# An antibody Fv against a Klebsiella DUF3592 protein

The starting design is an antibody Fv that sits with both chains against its target, a DUF3592 domain-containing protein from Klebsiella.

Target: MEKYSGIIIRGPFYAMMAAVVFCFSRGFFLYWMIKRDPVATRASIVTYYPKTPNDRGEVSIVLTYNFSAEGEIYSKANQFMTINTVDRAKVYVGKEVPVIYYRANPKFSQLDYYHQELRQR

Starting design: VH: QVQLVQSGAEVKKPGSSVKVSCKASGGTSDDYLISWVRQAPGQGLEYLGYIHVYPGPANYNEKFKGRVTITADKSTSTAYMELSSLRSEDTAVYYCARTDLNEGGPPDPFEVWGQGTMVTVSS VL: DVVMTQSPLSLPVTLGQPASISCRSSQSFVYDDGDPYLNWFQQRPGQSPRRLIYKASDRDSGVPDRFSGSGSGTDFTLKISRVEAEDVGVYYCMQSITALYTFGQGTKLEIK

In silico complex, binder last:
């Protein structure tokens, strides 16, 4: 029984570990890909919605942005930023936000969270 | 159930200004855009610009730069479009349209339109 | 600017026959985790425009099943499977991916 338990646990364990590594690698791969040859740009908010504010007076904004690269318009949904609720008026459709993307394939993009405009104070 | 009701038709002389209103009624409460679109007789639709009613910034089609002003009064749920230095080419029906910024989904651009306001520019 | 180009500009159709209207954008729309922001409007004679289709393929409430939309990238299509008399009017596509929207030129649908 322990021999089979060891084999059975190892098999599902390796499959689970492979799945975890794959999921983590996808997120790290996006950041790593962009970092290899990043292009900074200004994207425009196309739509957004606020989530319920937390008890610290912060609200998470879920937004879609677009930007132009080499004659194509790239749109990316489900991008998050957290702001103080008192700053909600600073988020609106058409507002420019800093974005970085991978030069060889602009589908790989994200908000430039290290940019001063997106830093929370 | 949102309705957009615009002000009545106007006849204007060249060089003057016109201000068209667009009042929203019904279940209006959240962030939304009011856009202005015009249509000259027998021609297509032309986008003038929009206002994000809260917090109130407007954005304009560059073709109309310096001649169009879009404003809103949140307390009365009314948006305004003012076009100055009128020319005969500005004769058109002017529409307002609303875009809701929905929680959990993409915007609903121009789901609701006003009835239109005819502006005639003639000597 | 994103320019939207419709074809044909005039579309005479026999009642009960299908109709197809094309809309082409000057820039490719590349979607990642987002919906296509392409809309179709119908304007009957003497009326305000009415939205038929949003997100390239989703019908608005109350729009008959004979209307369908498709497309991605630069090429989008509105189809009417069987044209009825009440379908007479002008059809516009509109991109809403940029902050300032742009319309196609319009396609006038007429009954032969």
């Amino acid at each position: 029984m322990e021999k089979y338990s060891g084999i059975i646990i190892r098999g599902p364990f390796y499959a689970m570990m492979a799945a975890v590594v794959f999921c983590f690698s996808r997120g790290f791969f996006l950041y790593w890909m962009i970092k290899r040859d990043p292009v900074a740009t200004r994207a425009s908010i196309v739509t957004y919605y606020p989530k319920t504010p937390n008890d610290r007076g912060e609200v998470s904004i879920v937004l879609t942005y677009n930007f132009s690269a080499e004659g194509e318009i790239y749109s990316k949904a489900n991008q998050f930023m957290t702001i103080n609720t008192v700053d909600r008026a600073k988020v609106y459709v058409g507002k420019e936000v800093p974005v970085i993307y991978y030069r060889a394939n602009p589908k790989f993009s994200q908000l430039d969270y290290y940019h001063q405009e997106l830093r929370q104070r | 159930q949102v309705q957009l009701v615009q002000s009545g038709a106007e006849v204007k002389k060249p060089g003057s200004s016109v201000k068209v209103s667009c009042k929203a009624s019904g279940g209006t409460s959240d962030d939304y855009l009011i856009s202005w679109v015009r249509q000259a007789p027998g021609q297509g639709l032309e986008y003038l610009g929009y206002i994000h009613v809260y917090p109130g910034p407007a954005n304009y089609n560059e073709k109309f730069k310096g001649r169009v002003t879009i404003t809103a009064d949140k307390s009365t749920s009314t948006a305004y479009m003012e076009l100055s230095s009128l020319r005969s080419e500005d004769t058109a029906v002017y529409y307002c349209a609303r875009t809701d910024l929905n929680e959990g989904g993409p915007p609903d651009p121009f789901e609701v339109w006003g009835q239109g306001t005819m502006v005639t520019v003639s000597s | 600017d994103v320019v939207m180009t419709q074809s044909p500009l005039s579309l005479p159709v026999t009642l009960g026959q299908p109709a197809s209207i094309s809309c082409r954008s000057s820039q490719s729309f590349v979607y990642d985790d987002g919906d296509p922001y392409l809309n179709w409007f119908q304007q009957r004679p003497g009326q305000s425009p009415r939205r038929l289709i949003y997100k390239a393929s989703d019908r608005d409430s109350g729009v008959p099943d004979r209307f369908s939309g498709s497309g991605s990238g630069t090429d989008f299509t509105l189809k009417i499977s069987r044209v009825e008399a009440e379908d007479v009017g002008v059809y516009y596509c509109m991109q809403s991916i940029t902050a300032l929207y742009t319309f196609g030129q319009g396609t006038k649908l007429e009954i032969k």

Binder residues carry H: or L: for the heavy or light chain, and target residues have no prefix. Numbering is sequential along each chain. All structures and effects here are computed predictions, untested by experiment.

The heavy chain covers Tyr48, Tyr92 and Val93, with a salt bridge from H:Asp31 to Arg88. The light chain lays its CDR-L1 loop along a target strand, pairing backbone to backbone with Ile73 and Ser75. Each mutant is built on, and compared with, the best design so far, called the reference.

## The CDR3 loops

The predicted effect of H:Pro107Gly is stronger binding. In CDR-H3, proline rests against Thr47, whereas glycine only grazes it. Elsewhere, H:Tyr50 gains packing against Val93 and H:Pro55 loses it against Tyr92. Removing the rigid ring may let the loop settle more comfortably. This mutant becomes the reference.

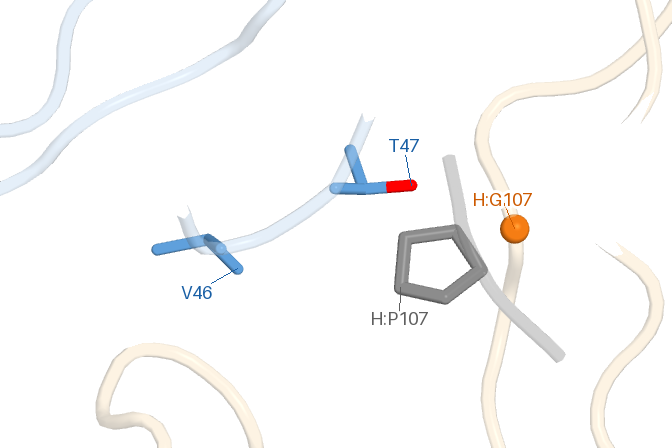
H:Pro107Gly near Val46 and Thr47, with the old side chain gray, the new one orange and target residues blue. In every panel, a dashed line is a polar contact in that particular model; a bond that most other predictions lack is treated as absent in the text.

With L:Ala99Pro, predicted binding drops. Alanine in CDR-L3 scarcely reaches Ser44 and Gly94, while proline packs against both, but H:Tyr50 loses its packing on Val93. A local gain may thus cost fit elsewhere, and alanine stays.

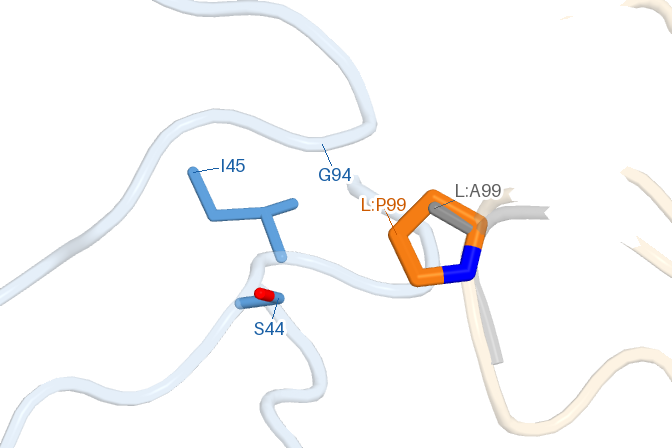
L:Ala99Pro near Ser44, Ile45 and Gly94.

## The Ser75 strand and the Tyr92 loop

Carrying L:Tyr31Asp, the binder is predicted to bind far more weakly than the reference. Tyrosine lies against Ser75; with aspartate, the complex has no reliable modelled arrangement, so new contacts cannot be read. A short, charged side chain may suit this spot poorly. The swap is dropped.

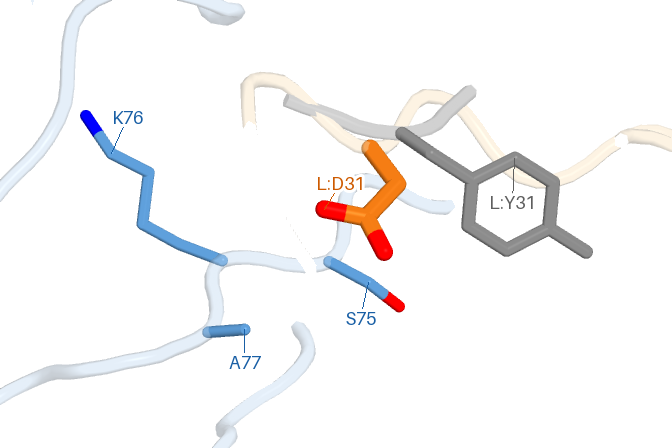
L:Tyr31Asp with Ser75, Lys76 and Ala77.

H:Pro57Gly is expected to weaken binding greatly. Proline in CDR-H2 packs against Tyr92, and the glycine mutant cannot be placed on the target with confidence. Glycine removes both nonpolar surface and backbone restraint, either of which could matter. Proline stays.

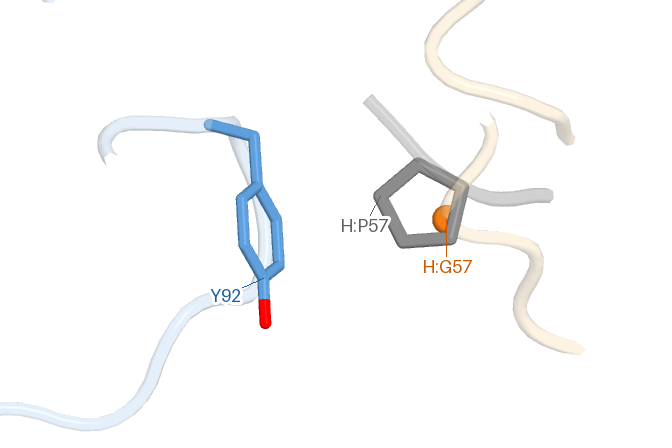
H:Pro57Gly with Tyr92.

The expected effect of L:Val30Gln is weaker binding. Glutamine keeps valine's packing against Glu72, Tyr74 and Lys107 and its backbone bonds to Ile73 and Ser75, and adds a hydrogen bond to Glu72. These contacts do not explain the loss. Perhaps valine, branched at its beta carbon, better supports an extended backbone. It is retained.

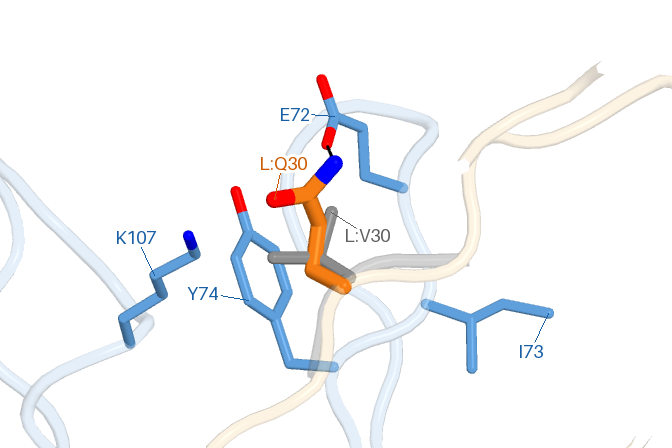
L:Val30Gln among Glu72, Ile73, Tyr74 and Lys107.

With H:Leu33Asp, modelled binding falls sharply. Leucine in CDR-H1 makes a hydrophobic contact with Val93, whereas the mutant yields no trustworthy pose. Stripping water from a carboxylate beside a nonpolar side chain is costly, which plausibly accounts for the result. Leucine stays.

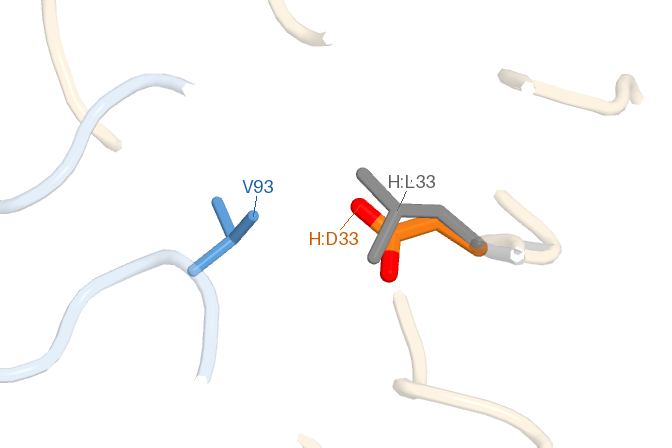
H:Leu33Asp beside Val93, with the mutant laid onto the reference pose.

## The heavy chain around Thr47 and Tyr48

Carrying H:Gly107Ser, the binder has poorer predicted binding than the reference. Glycine's faint touch on Thr47 gives way to no consistent target contact, and L:Tyr31 loses its packing on Ser75. The loop may prefer a backbone shape that glycine adopts most easily, and glycine is kept.

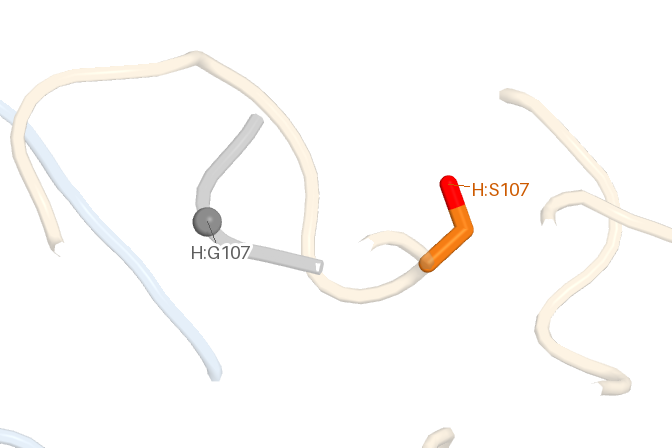
H:Gly107Ser, with the reference binder laid onto the new pose and no target residue close enough to draw.

H:His52Asp is expected to strengthen binding. In the reference, this CDR-H2 histidine hydrogen-bonds to Tyr48 and packs against Tyr48 and Tyr92. Aspartate does the same and also bonds to the Val93 backbone, as histidine does in the starting design. H:Tyr54 gains packing on Arg88, although H:Asp31 loses a hydrogen bond to Tyr48 and L:Tyr31 eases off Ser75.

The carboxylate probably suits this site because the target offers hydrogen-bonding partners to replace lost water. This mutant becomes the reference.

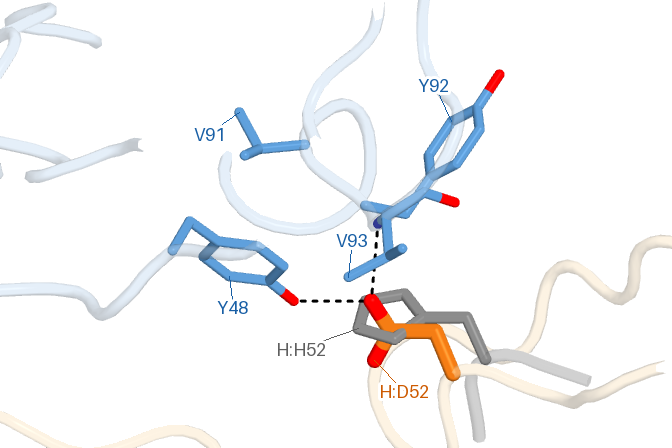
H:His52Asp among Tyr48, Val91, Tyr92 and Val93.

## CDR-L1 and the surface around Val46 and Val93

Combining H:Leu33Tyr, L:Tyr31Leu, L:Asp33Asn and L:Ser96Thr is predicted to give much weaker binding. H:Tyr33 still packs against Val93, and the three light-chain positions remain in marginal contact with Ser75, Ala77 and Val46, respectively. However, H:Asp52 loses packing on Tyr48, and H:Leu101 on Val93. The bulkier tyrosine might displace its neighbors, but no single swap can be blamed. All four are dropped.

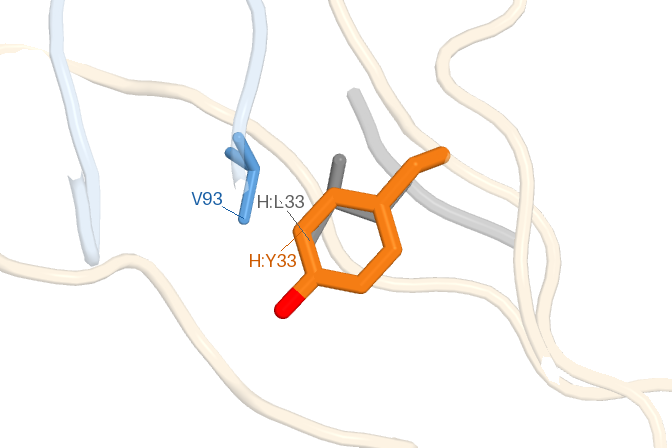
H:Leu33Tyr beside Val93.

With L:Tyr31Met alone, predicted binding drops steeply. Tyrosine now only brushes Ser75 and Lys107, yet the methionine mutant has no dependable pose. Such light contacts do not explain so large a loss. The reference stands.

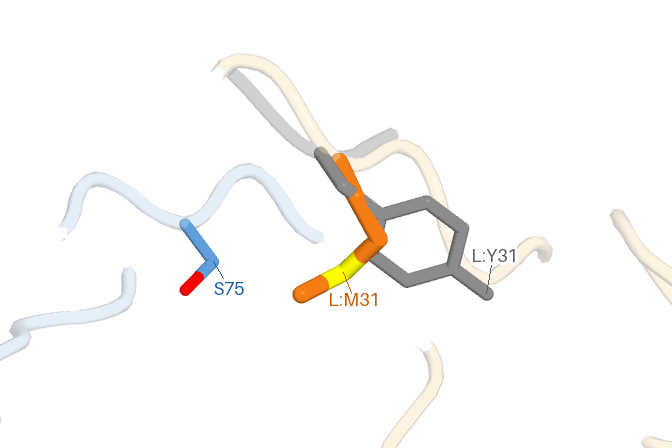
L:Tyr31Met with Ser75.

Carrying H:Pro106Tyr, H:Gly107Asn, L:Asp33Val and L:Ile97Met, the binder is severely impaired in modelled binding. H:Tyr106 packs against Val46 and Val93, where proline only skims Thr47, while H:Asn107 and L:Val33 make just glancing contacts. L:Met97 keeps the backbone hydrogen bond to Asn66 but loses isoleucine's packing on Ile73 and Ser75, and L:Tyr37 no longer packs on Thr64. Lost light-chain packing or the loss of glycine could outweigh the new contacts; the effects cannot be separated. None of these swaps is kept.

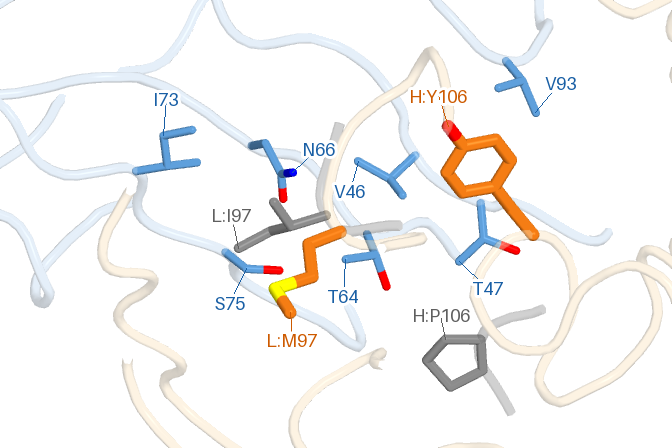
L:Ile97Met and H:Pro106Tyr with Val46, Asn66, Ile73, Ser75 and Val93.

L:Val30Trp is expected to weaken binding. Tryptophan preserves the backbone pairing and the contacts with Tyr74 and Lys107, but gives up Glu72. Packing also lapses between H:Asp52 and Tyr48, and between L:Tyr37 and Thr64. Together with the glutamine mutant, this suggests that a compact, branched side chain fits the strand better. Valine stays.

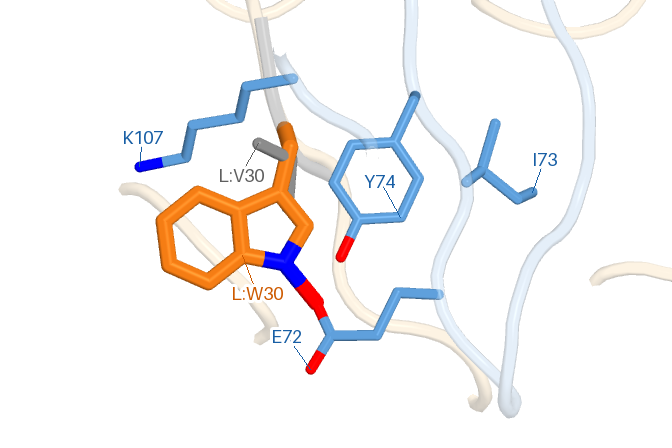
L:Val30Trp among Glu72, Ile73, Tyr74 and Lys107.

## CDR-H2 at Tyr92

The modelled effect of H:Pro57Val is stronger binding. Valine lies against Tyr92 as proline does, and H:Tyr54 gains packing on Ala89. Set beside the glycine mutant, this implies that nonpolar surface matters more here than proline's ring. This mutant becomes the reference.

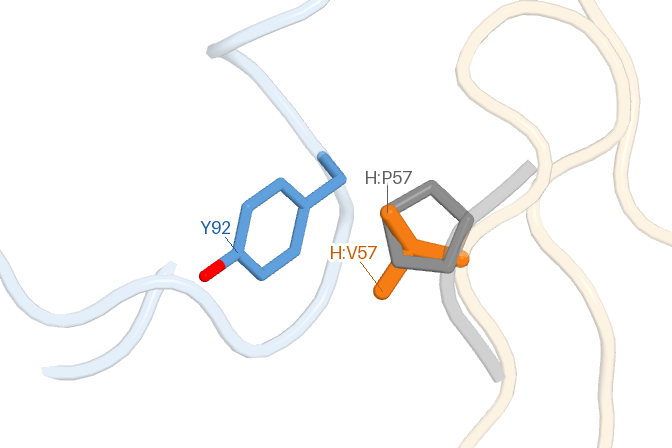
H:Pro57Val beside Tyr92.

## CDR-H3 and the Ser75 strand

With H:Asn102Tyr, H:Gly105Ala, L:Tyr31Met and L:Asp32Thr together, predicted binding rises. Like the residues they replace, H:Tyr102 hardly reaches Tyr49 and H:Ala105 has no lasting target contact. L:Met31 packs against Ser75, as tyrosine does in the current reference. L:Thr32 keeps the backbone pairing with Ser75, adds another hydrogen bond to that backbone, and packs on Lys76 instead of Lys107. H:Leu101 loses its packing on Val93.

Threonine's hydroxyl and preference for strands offer a plausible explanation, but no mutant isolates it. L:Tyr31Met alone is predicted to be strongly unfavorable in an earlier reference, so its effect appears to depend on its surroundings. All four swaps are kept.

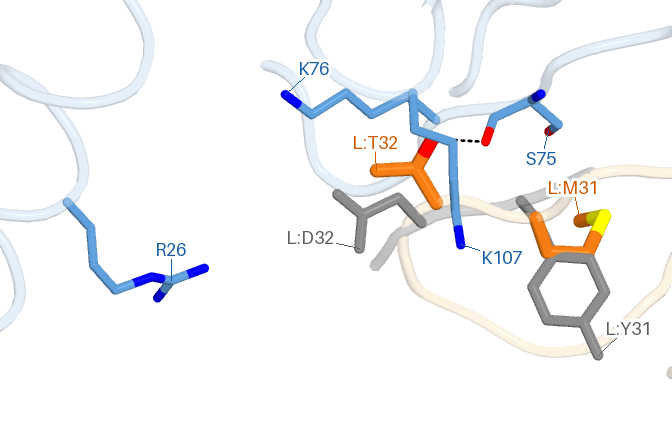
L:Asp32Thr and L:Tyr31Met with Arg26, Ser75, Lys76 and Lys107.

## The whole interface

This last mutant is the best overall, with a confidently modelled interface and far better predicted binding than the starting design. It carries H:His52Asp, H:Pro57Val, H:Asn102Tyr, H:Gly105Ala, H:Pro107Gly, L:Tyr31Met and L:Asp32Thr.

Final design: VH: QVQLVQSGAEVKKPGSSVKVSCKASGGTSDDYLISWVRQAPGQGLEYLGYIDVYPGVANYNEKFKGRVTITADKSTSTAYMELSSLRSEDTAVYYCARTDLYEGAPGDPFEVWGQGTMVTVSS VL: DVVMTQSPLSLPVTLGQPASISCRSSQSFVMTDGDPYLNWFQQRPGQSPRRLIYKASDRDSGVPDRFSGSGSGTDFTLKISRVEAEDVGVYYCMQSITALYTFGQGTKLEIK

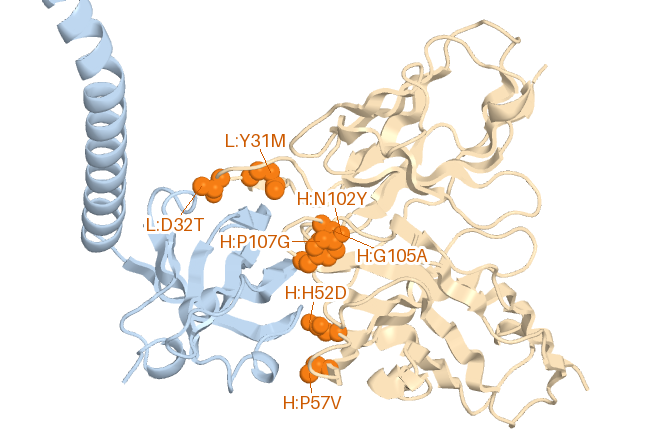
The final complex, with the target pale blue, the binder pale orange and side chains that differ from the start as orange spheres.

On the heavy chain, the predictions favor moderate nonpolar side chains against the target loop, H:Leu33 at Val93 and H:Val57 at Tyr92, and a small hydrogen-bond acceptor, H:Asp52, facing Tyr48 and the Val93 backbone. Glycine is preferred at H:107. Salt bridges from H:Asp31 to Arg88 and H:Glu103 to Lys51 also appear, though no swap tests them.

On the light chain, they favor backbone pairing with Ile73 and Ser75, supported by beta-branched L:Val30 and possibly L:Thr32, with L:Ile97 packed alongside. They argue against aspartate at H:33 or L:31, glycine at H:57, proline at L:99 and larger side chains at L:30, and they suggest caution in changing L:31 by itself.